The target was the DUF3234 domain-containing protein from Thermus.

Target sequence: MAPDLSGTWYVLEGDPGEHLVVEALGERLSGIWTSRELAEAFLAHHPHLGMRVSALESRALKEAYLRALGMLQVEAVMVDYRPGTHRAQVARVKDLLEEVRRA

Starting binder sequence: MRRVKRARAERKPSGLLVIVTLEIESGEKLPFYFNKIPPLAVVKVDGEYYAKYIDWAGMTDEEIIEAAKEFLREIEA

Nothing was measured in the lab, and every structure and effect described here is a computed prediction.

## Design 1: positions 39 and 42

Substituting P to A at binder position 39 and V to I at position 42 made the modelled interaction stronger. The longer I42, on a strand, kept its contact with target A24 and also reached V22, plausibly filling out a hydrophobic patch. In the neighboring loop, A39 only grazed target H46, against which the proline had rested. Both substitutions entered the parent sequence, with their separate shares unknown.

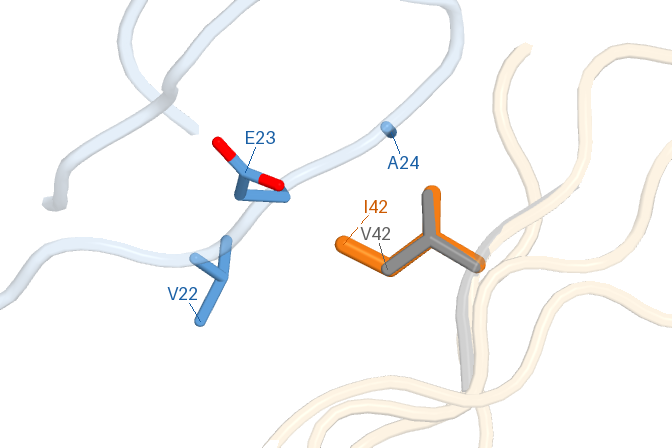
V to I at position 42 beside target V22, E23 and A24, with the old side chain gray, the new one orange and target residues blue. Throughout, dashed lines are the polar contacts of just the one model drawn; a bond that most other predictions lack is treated as absent in the text.

## Design 2: positions 31 and 35

P to W at position 31 with N to S at position 35 was predicted to be harmful. Like the proline, W31 hardly met target L25. Binder N35 had lain against target V22 and hydrogen-bonded to the backbone of E23, whereas the shorter serine lost that bond and only brushed V22. This was a plausible cause, although the pairing left it unproven.

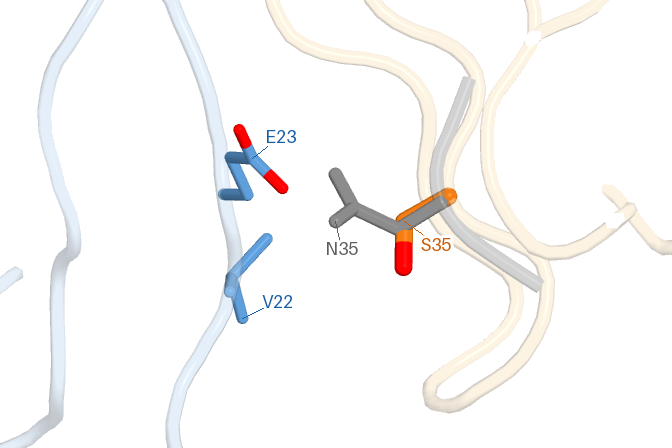
N to S at position 35, with target V22 and E23.

## Design 3: position 31

With P to I at position 31, the modelled interaction got weaker. This strand position remained at the fringe of target L25, and binder E48 even gained a salt bridge to target R87. The contacts did not explain the decline.

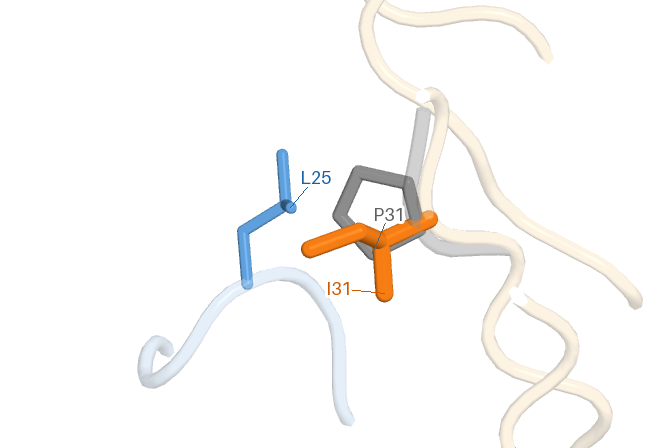
P to I at position 31, near target L25.

## Design 4: position 40

L to Q at position 40 was predicted to be very harmful. The leucine had extended from its strand onto target M78 and Y81, while the glutamine variant could not be placed on the target with confidence. A polar amide was probably a poor match for that greasy surface.

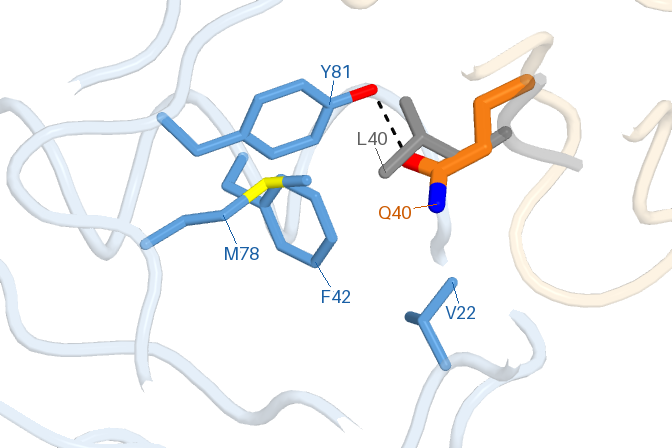
L to Q at position 40, with target V22, F42, M78 and Y81.

## Design 5: positions 24 and 53

The modelled interaction strengthened with I to M at binder position 24 and Y to A at position 53. Neither residue at 24 made a lasting target contact. Binder Y53 had leaned on target H46; alanine gave that up but formed a hydrogen bond from its backbone to target Y81. Removing the ring may have let the strand settle closer, though a contribution from M24 could not be excluded. Both were carried forward.

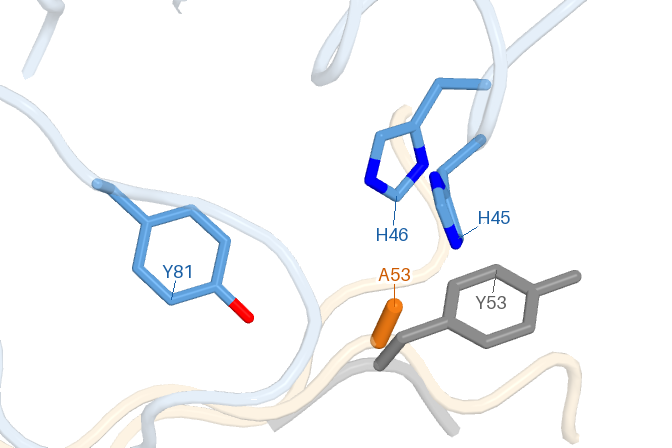
Y to A at position 53, with target H45, H46 and Y81.

## Design 6: position 39

Reverting A to P at position 39 was predicted to be harmless, but brought no gain. Proline restored the loop's contact with target H46, while binder N35 lost its packing on target E23. The indifference suggested that I42 had supplied the benefit in design 1. The parent sequence kept A39.

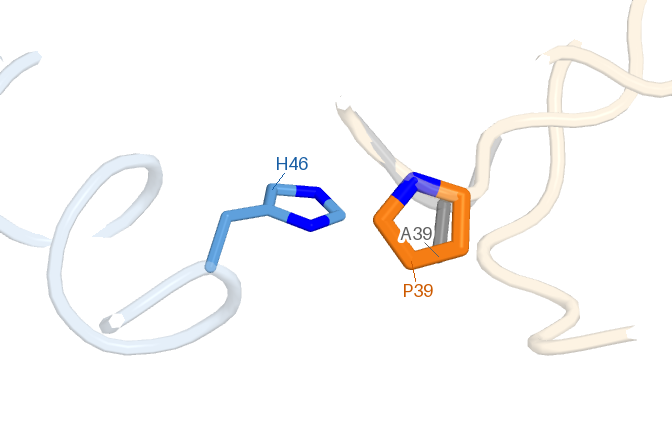
A to P at position 39, beside target H46.

## Design 7: positions 51 and 53

A to T at position 51 plus A to L at position 53 weakened the modelled interaction. T51 still touched target Y81 and paired with the backbone of H86, and L53 reached target H45, H46 and P83. However, both binder positions lost their backbone hydrogen bonds to Y81. Extra bulk at either may have held the strand away.

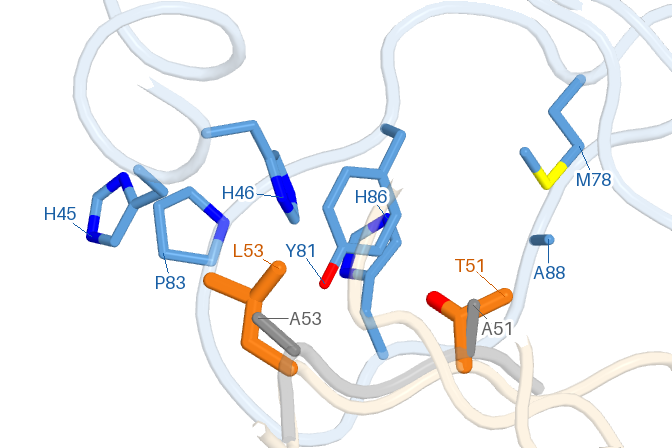
A to T at position 51 and A to L at position 53, among target H45, H46, M78, Y81, P83, H86 and A88.

## Design 8: positions 49 and 52

Y to V at position 49 and K to S at position 52 left the modelled interaction essentially unchanged. Binder V49 lost the tyrosine's hydrogen bond to target E27 but retained the packing on L25 and V90 and the backbone pairing with A88. S52 left target H86 and skimmed Y81, G84 and T85. The lost contacts appeared dispensable, at least in this combination, and neither substitution was adopted.

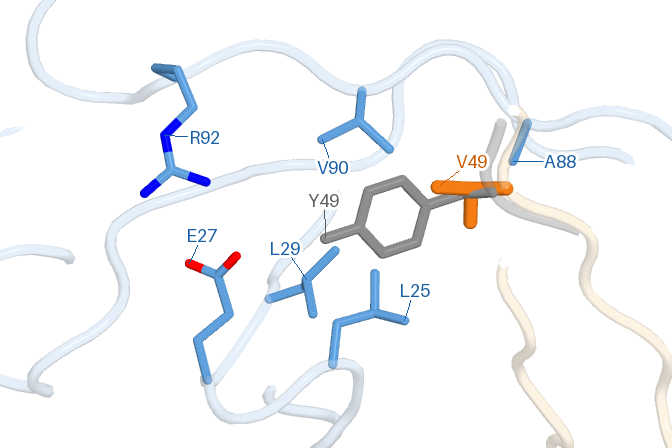
Y to V at position 49, with target L25, E27, L29, A88, V90 and R92.

## Design 9: positions 17 and 40

Combining L to M at position 17 with L to F at position 40 made the modelled interaction much weaker. M17 lay against target E23 as leucine had. F40 kept target V22, M78 and Y81 and added F42 and H46. The ring may have crowded a site that suited leucine, but its effect was not separated from that of M17.

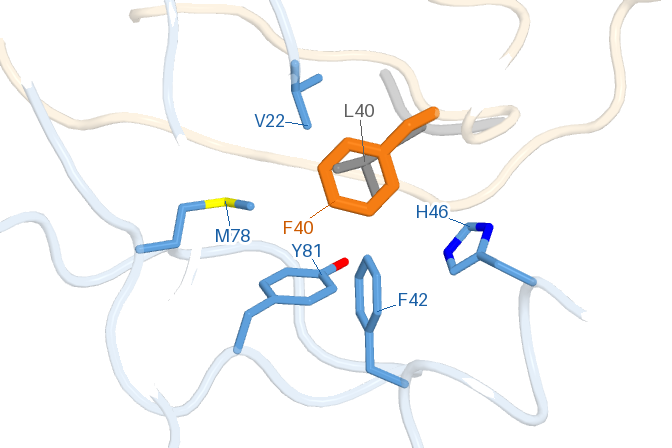
L to F at position 40, with target V22, F42, H46, M78 and Y81.

## Design 10: positions 35 and 52

N to D at position 35 together with K to V at position 52 was predicted to be severely harmful. In the parent sequence, N35 had contacted target V22 and E23, and K52 had rested on target H86. The variant had no reliable modelled placement, so its contacts could not show which substitution mattered.

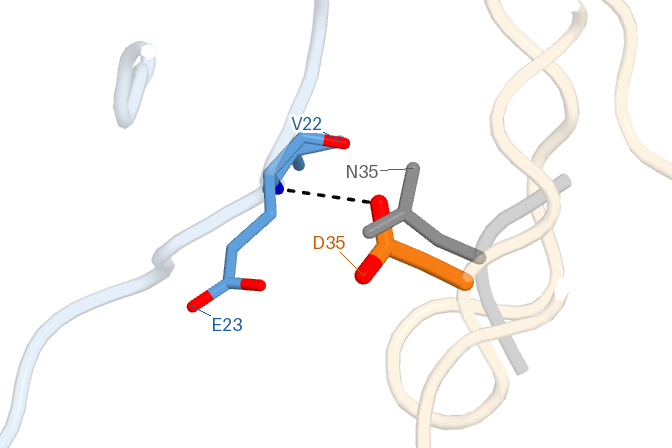
N to D at position 35, near target V22 and E23.

## Design 11: position 35

On its own, N to D at position 35 weakened the modelled interaction. Aspartate preserved the packing on target V22 and E23 and the hydrogen bond to the E23 backbone, so its negative charge beside that glutamate was a likely liability. The larger drop in design 10 suggested that V52 had added to the damage.

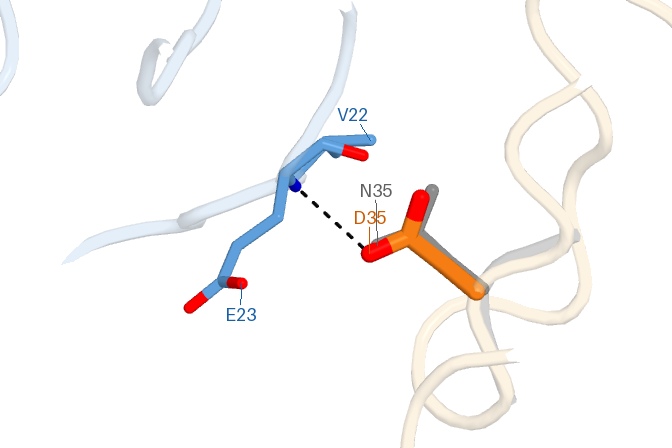
The lone N to D substitution at position 35, with target V22 and E23.

## Design 12: position 51

A to S at position 51 was predicted to be harmful. Serine maintained the backbone pairing with target H86 but lost both the packing and the hydrogen bond to Y81. New contacts from binder A53 to target P83 did not compensate. As with threonine earlier, a hydroxyl-bearing side chain seemed to fit less well than alanine's methyl group.

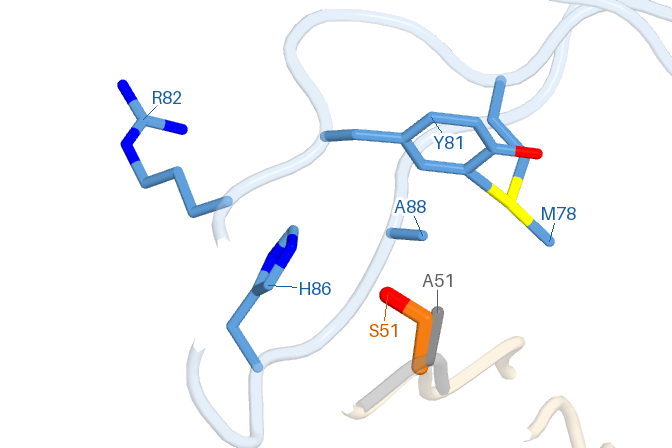
A to S at position 51, with target M78, Y81, R82, H86 and A88.

## Design 13: position 53

The modelled interaction became weaker after A to W at position 53. Tryptophan covered target H45 and H46, but the backbone hydrogen bond to Y81 disappeared. Tyrosine and leucine had also lacked this bond, suggesting that it was worth more than contact with the histidines.

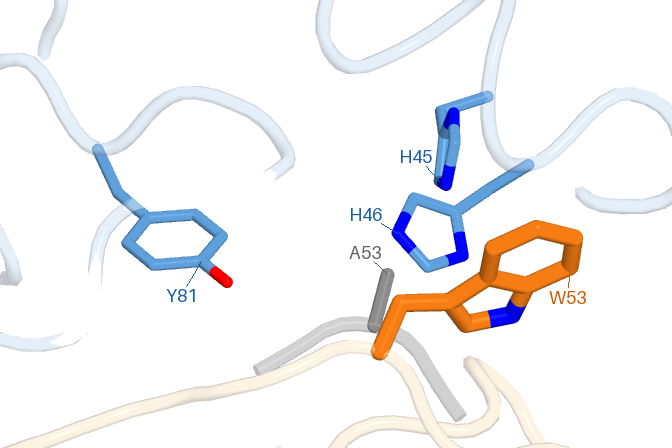
A to W at position 53, with target H45, H46 and Y81.

## Design 14: position 35

N to S at position 35, this time alone, was predicted to be very harmful. Serine again lost the hydrogen bond to the target E23 backbone and made only glancing contact with V22. Taken with the aspartate result, this implied that the site needed both asparagine's reach and its neutrality.

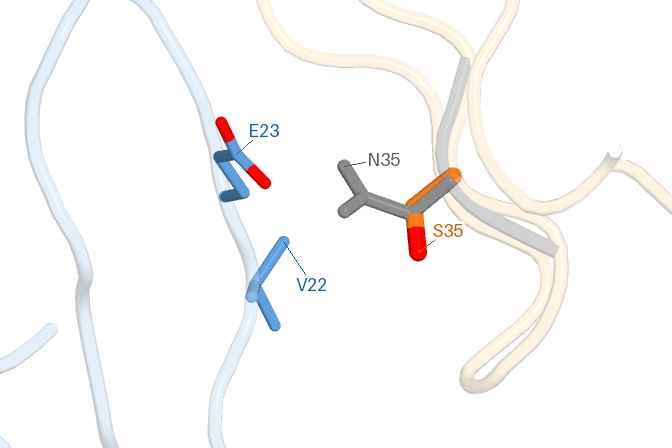
N to S at position 35, beside target V22 and E23.

## Design 15: position 33

Y to V at position 33 made the modelled interaction much stronger. Valine touched the same target residues as tyrosine: E23, A24 and L25. Around it, binder P31 settled onto L25, binder K44 left it, and binder Y49 shifted from L25 to target A24 and E27. A compact, β-branched residue suits a strand and may have allowed a snugger fit. V33 joined the parent sequence.

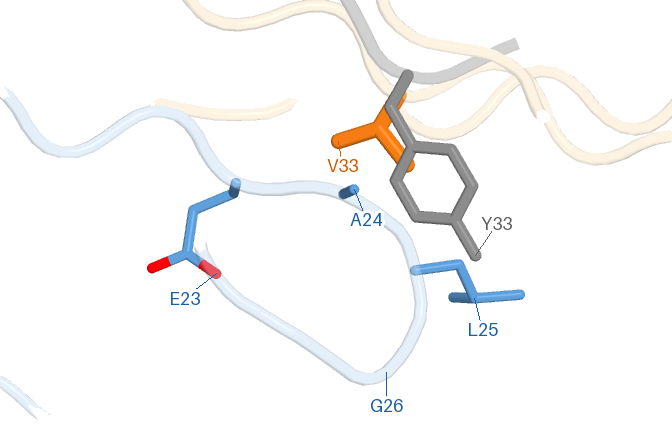
Y to V at position 33, with target E23, A24, L25 and G26.

## Design 16: positions 31 and 50

P to L at position 31 and Y to D at position 50 were together predicted to be strongly harmful. L31 stayed on target L25. Binder Y50 had packed against target H86 and R87; aspartate kept H86 and formed a salt bridge with R87. That charge pair may have been a poor exchange for a broad aromatic face, but the other replacements of P31 had also fared badly, so either substitution could have been responsible.

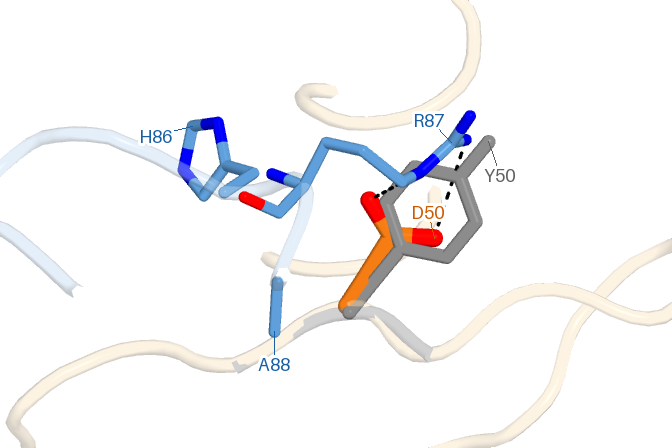
Y to D at position 50, with target H86, R87 and A88.

## Design 17: position 38

After P to V at position 38, the modelled interaction was far weaker. This loop proline had nestled among target L20, V22, H46 and L49, and no dependable placement emerged without it. Since valine is also nonpolar, the ring's shape or its restraint of the loop was probably what mattered.

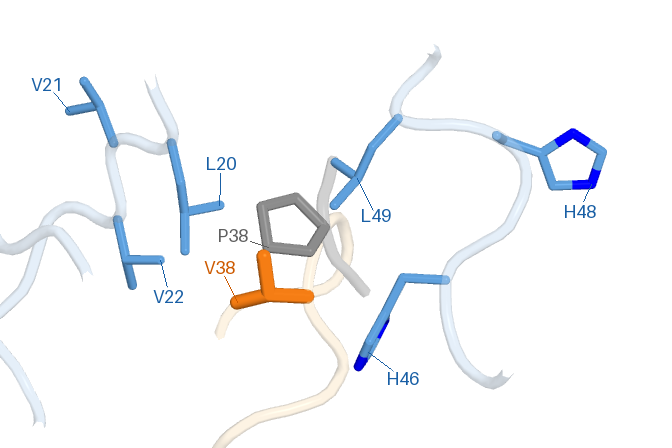
P to V at position 38, among target L20, V21, V22, H46, H48 and L49.

## Design 18: position 52

Substituting K to E at position 52 was predicted to do considerable harm. Glutamate still lay on target H86, binder E74 gained packing there, and binder Y49 lost target A24. These small shifts did not account for the drop. Serine had been tolerated in design 8, so the problem may have been the added negative charge, close to binder E74.

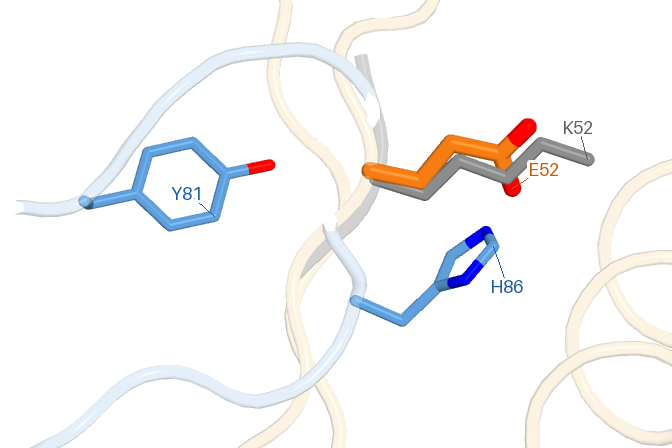
K to E at position 52, with target Y81 and H86.

## The resulting binder

Design 15 was the best overall, with a confidently modelled interface and a much stronger predicted interaction than the start. It carried I to M at position 24, Y to V at 33, P to A at 39, V to I at 42 and Y to A at 53.

Final binder sequence: MRRVKRARAERKPSGLLVIVTLEMESGEKLPFVFNKIPALAIVKVDGEYYAKAIDWAGMTDEEIIEAAKEFLREIEA

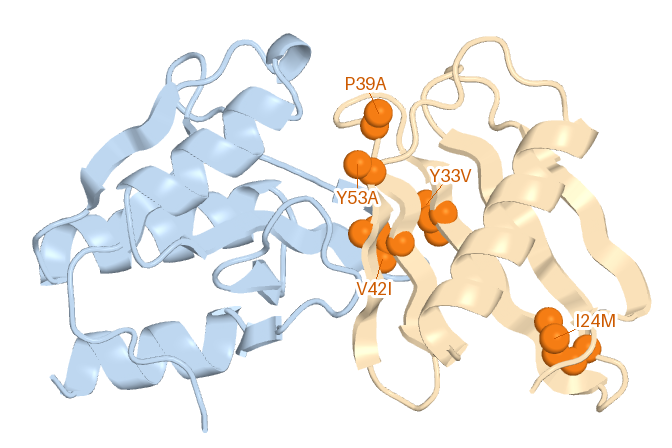
The whole final complex, with the target pale blue, the binder pale orange and side chains differing from the start as orange spheres.

## What the predictions favored

Along target V22 to L25, the predictions favored a compact valine at binder position 33, a neutral asparagine at 35 bonding to the E23 backbone, and probably isoleucine at 42. They favored proline at 38, among target L20, V22, H46 and L49, and leucine at 40, against V22 and Y81.

The binder strand from 49 to 53 paired with the backbone of target H86 and A88. Alanine was preferred at 51 and 53, apparently keeping the binder backbone within reach of target Y81. Y50 and K52 on target H86 were worth retaining, as was P31 on target L25, although the evidence for Y50 came only from a paired substitution. Binder positions 39 and 49 appeared more forgiving.

The choices to avoid were acidic residues at 35 or 52, serine at 35 or 51, valine at 38, glutamine and possibly phenylalanine at 40, and bulky residues at 33 or 53. Touching more of the target did not by itself strengthen the modelled interaction.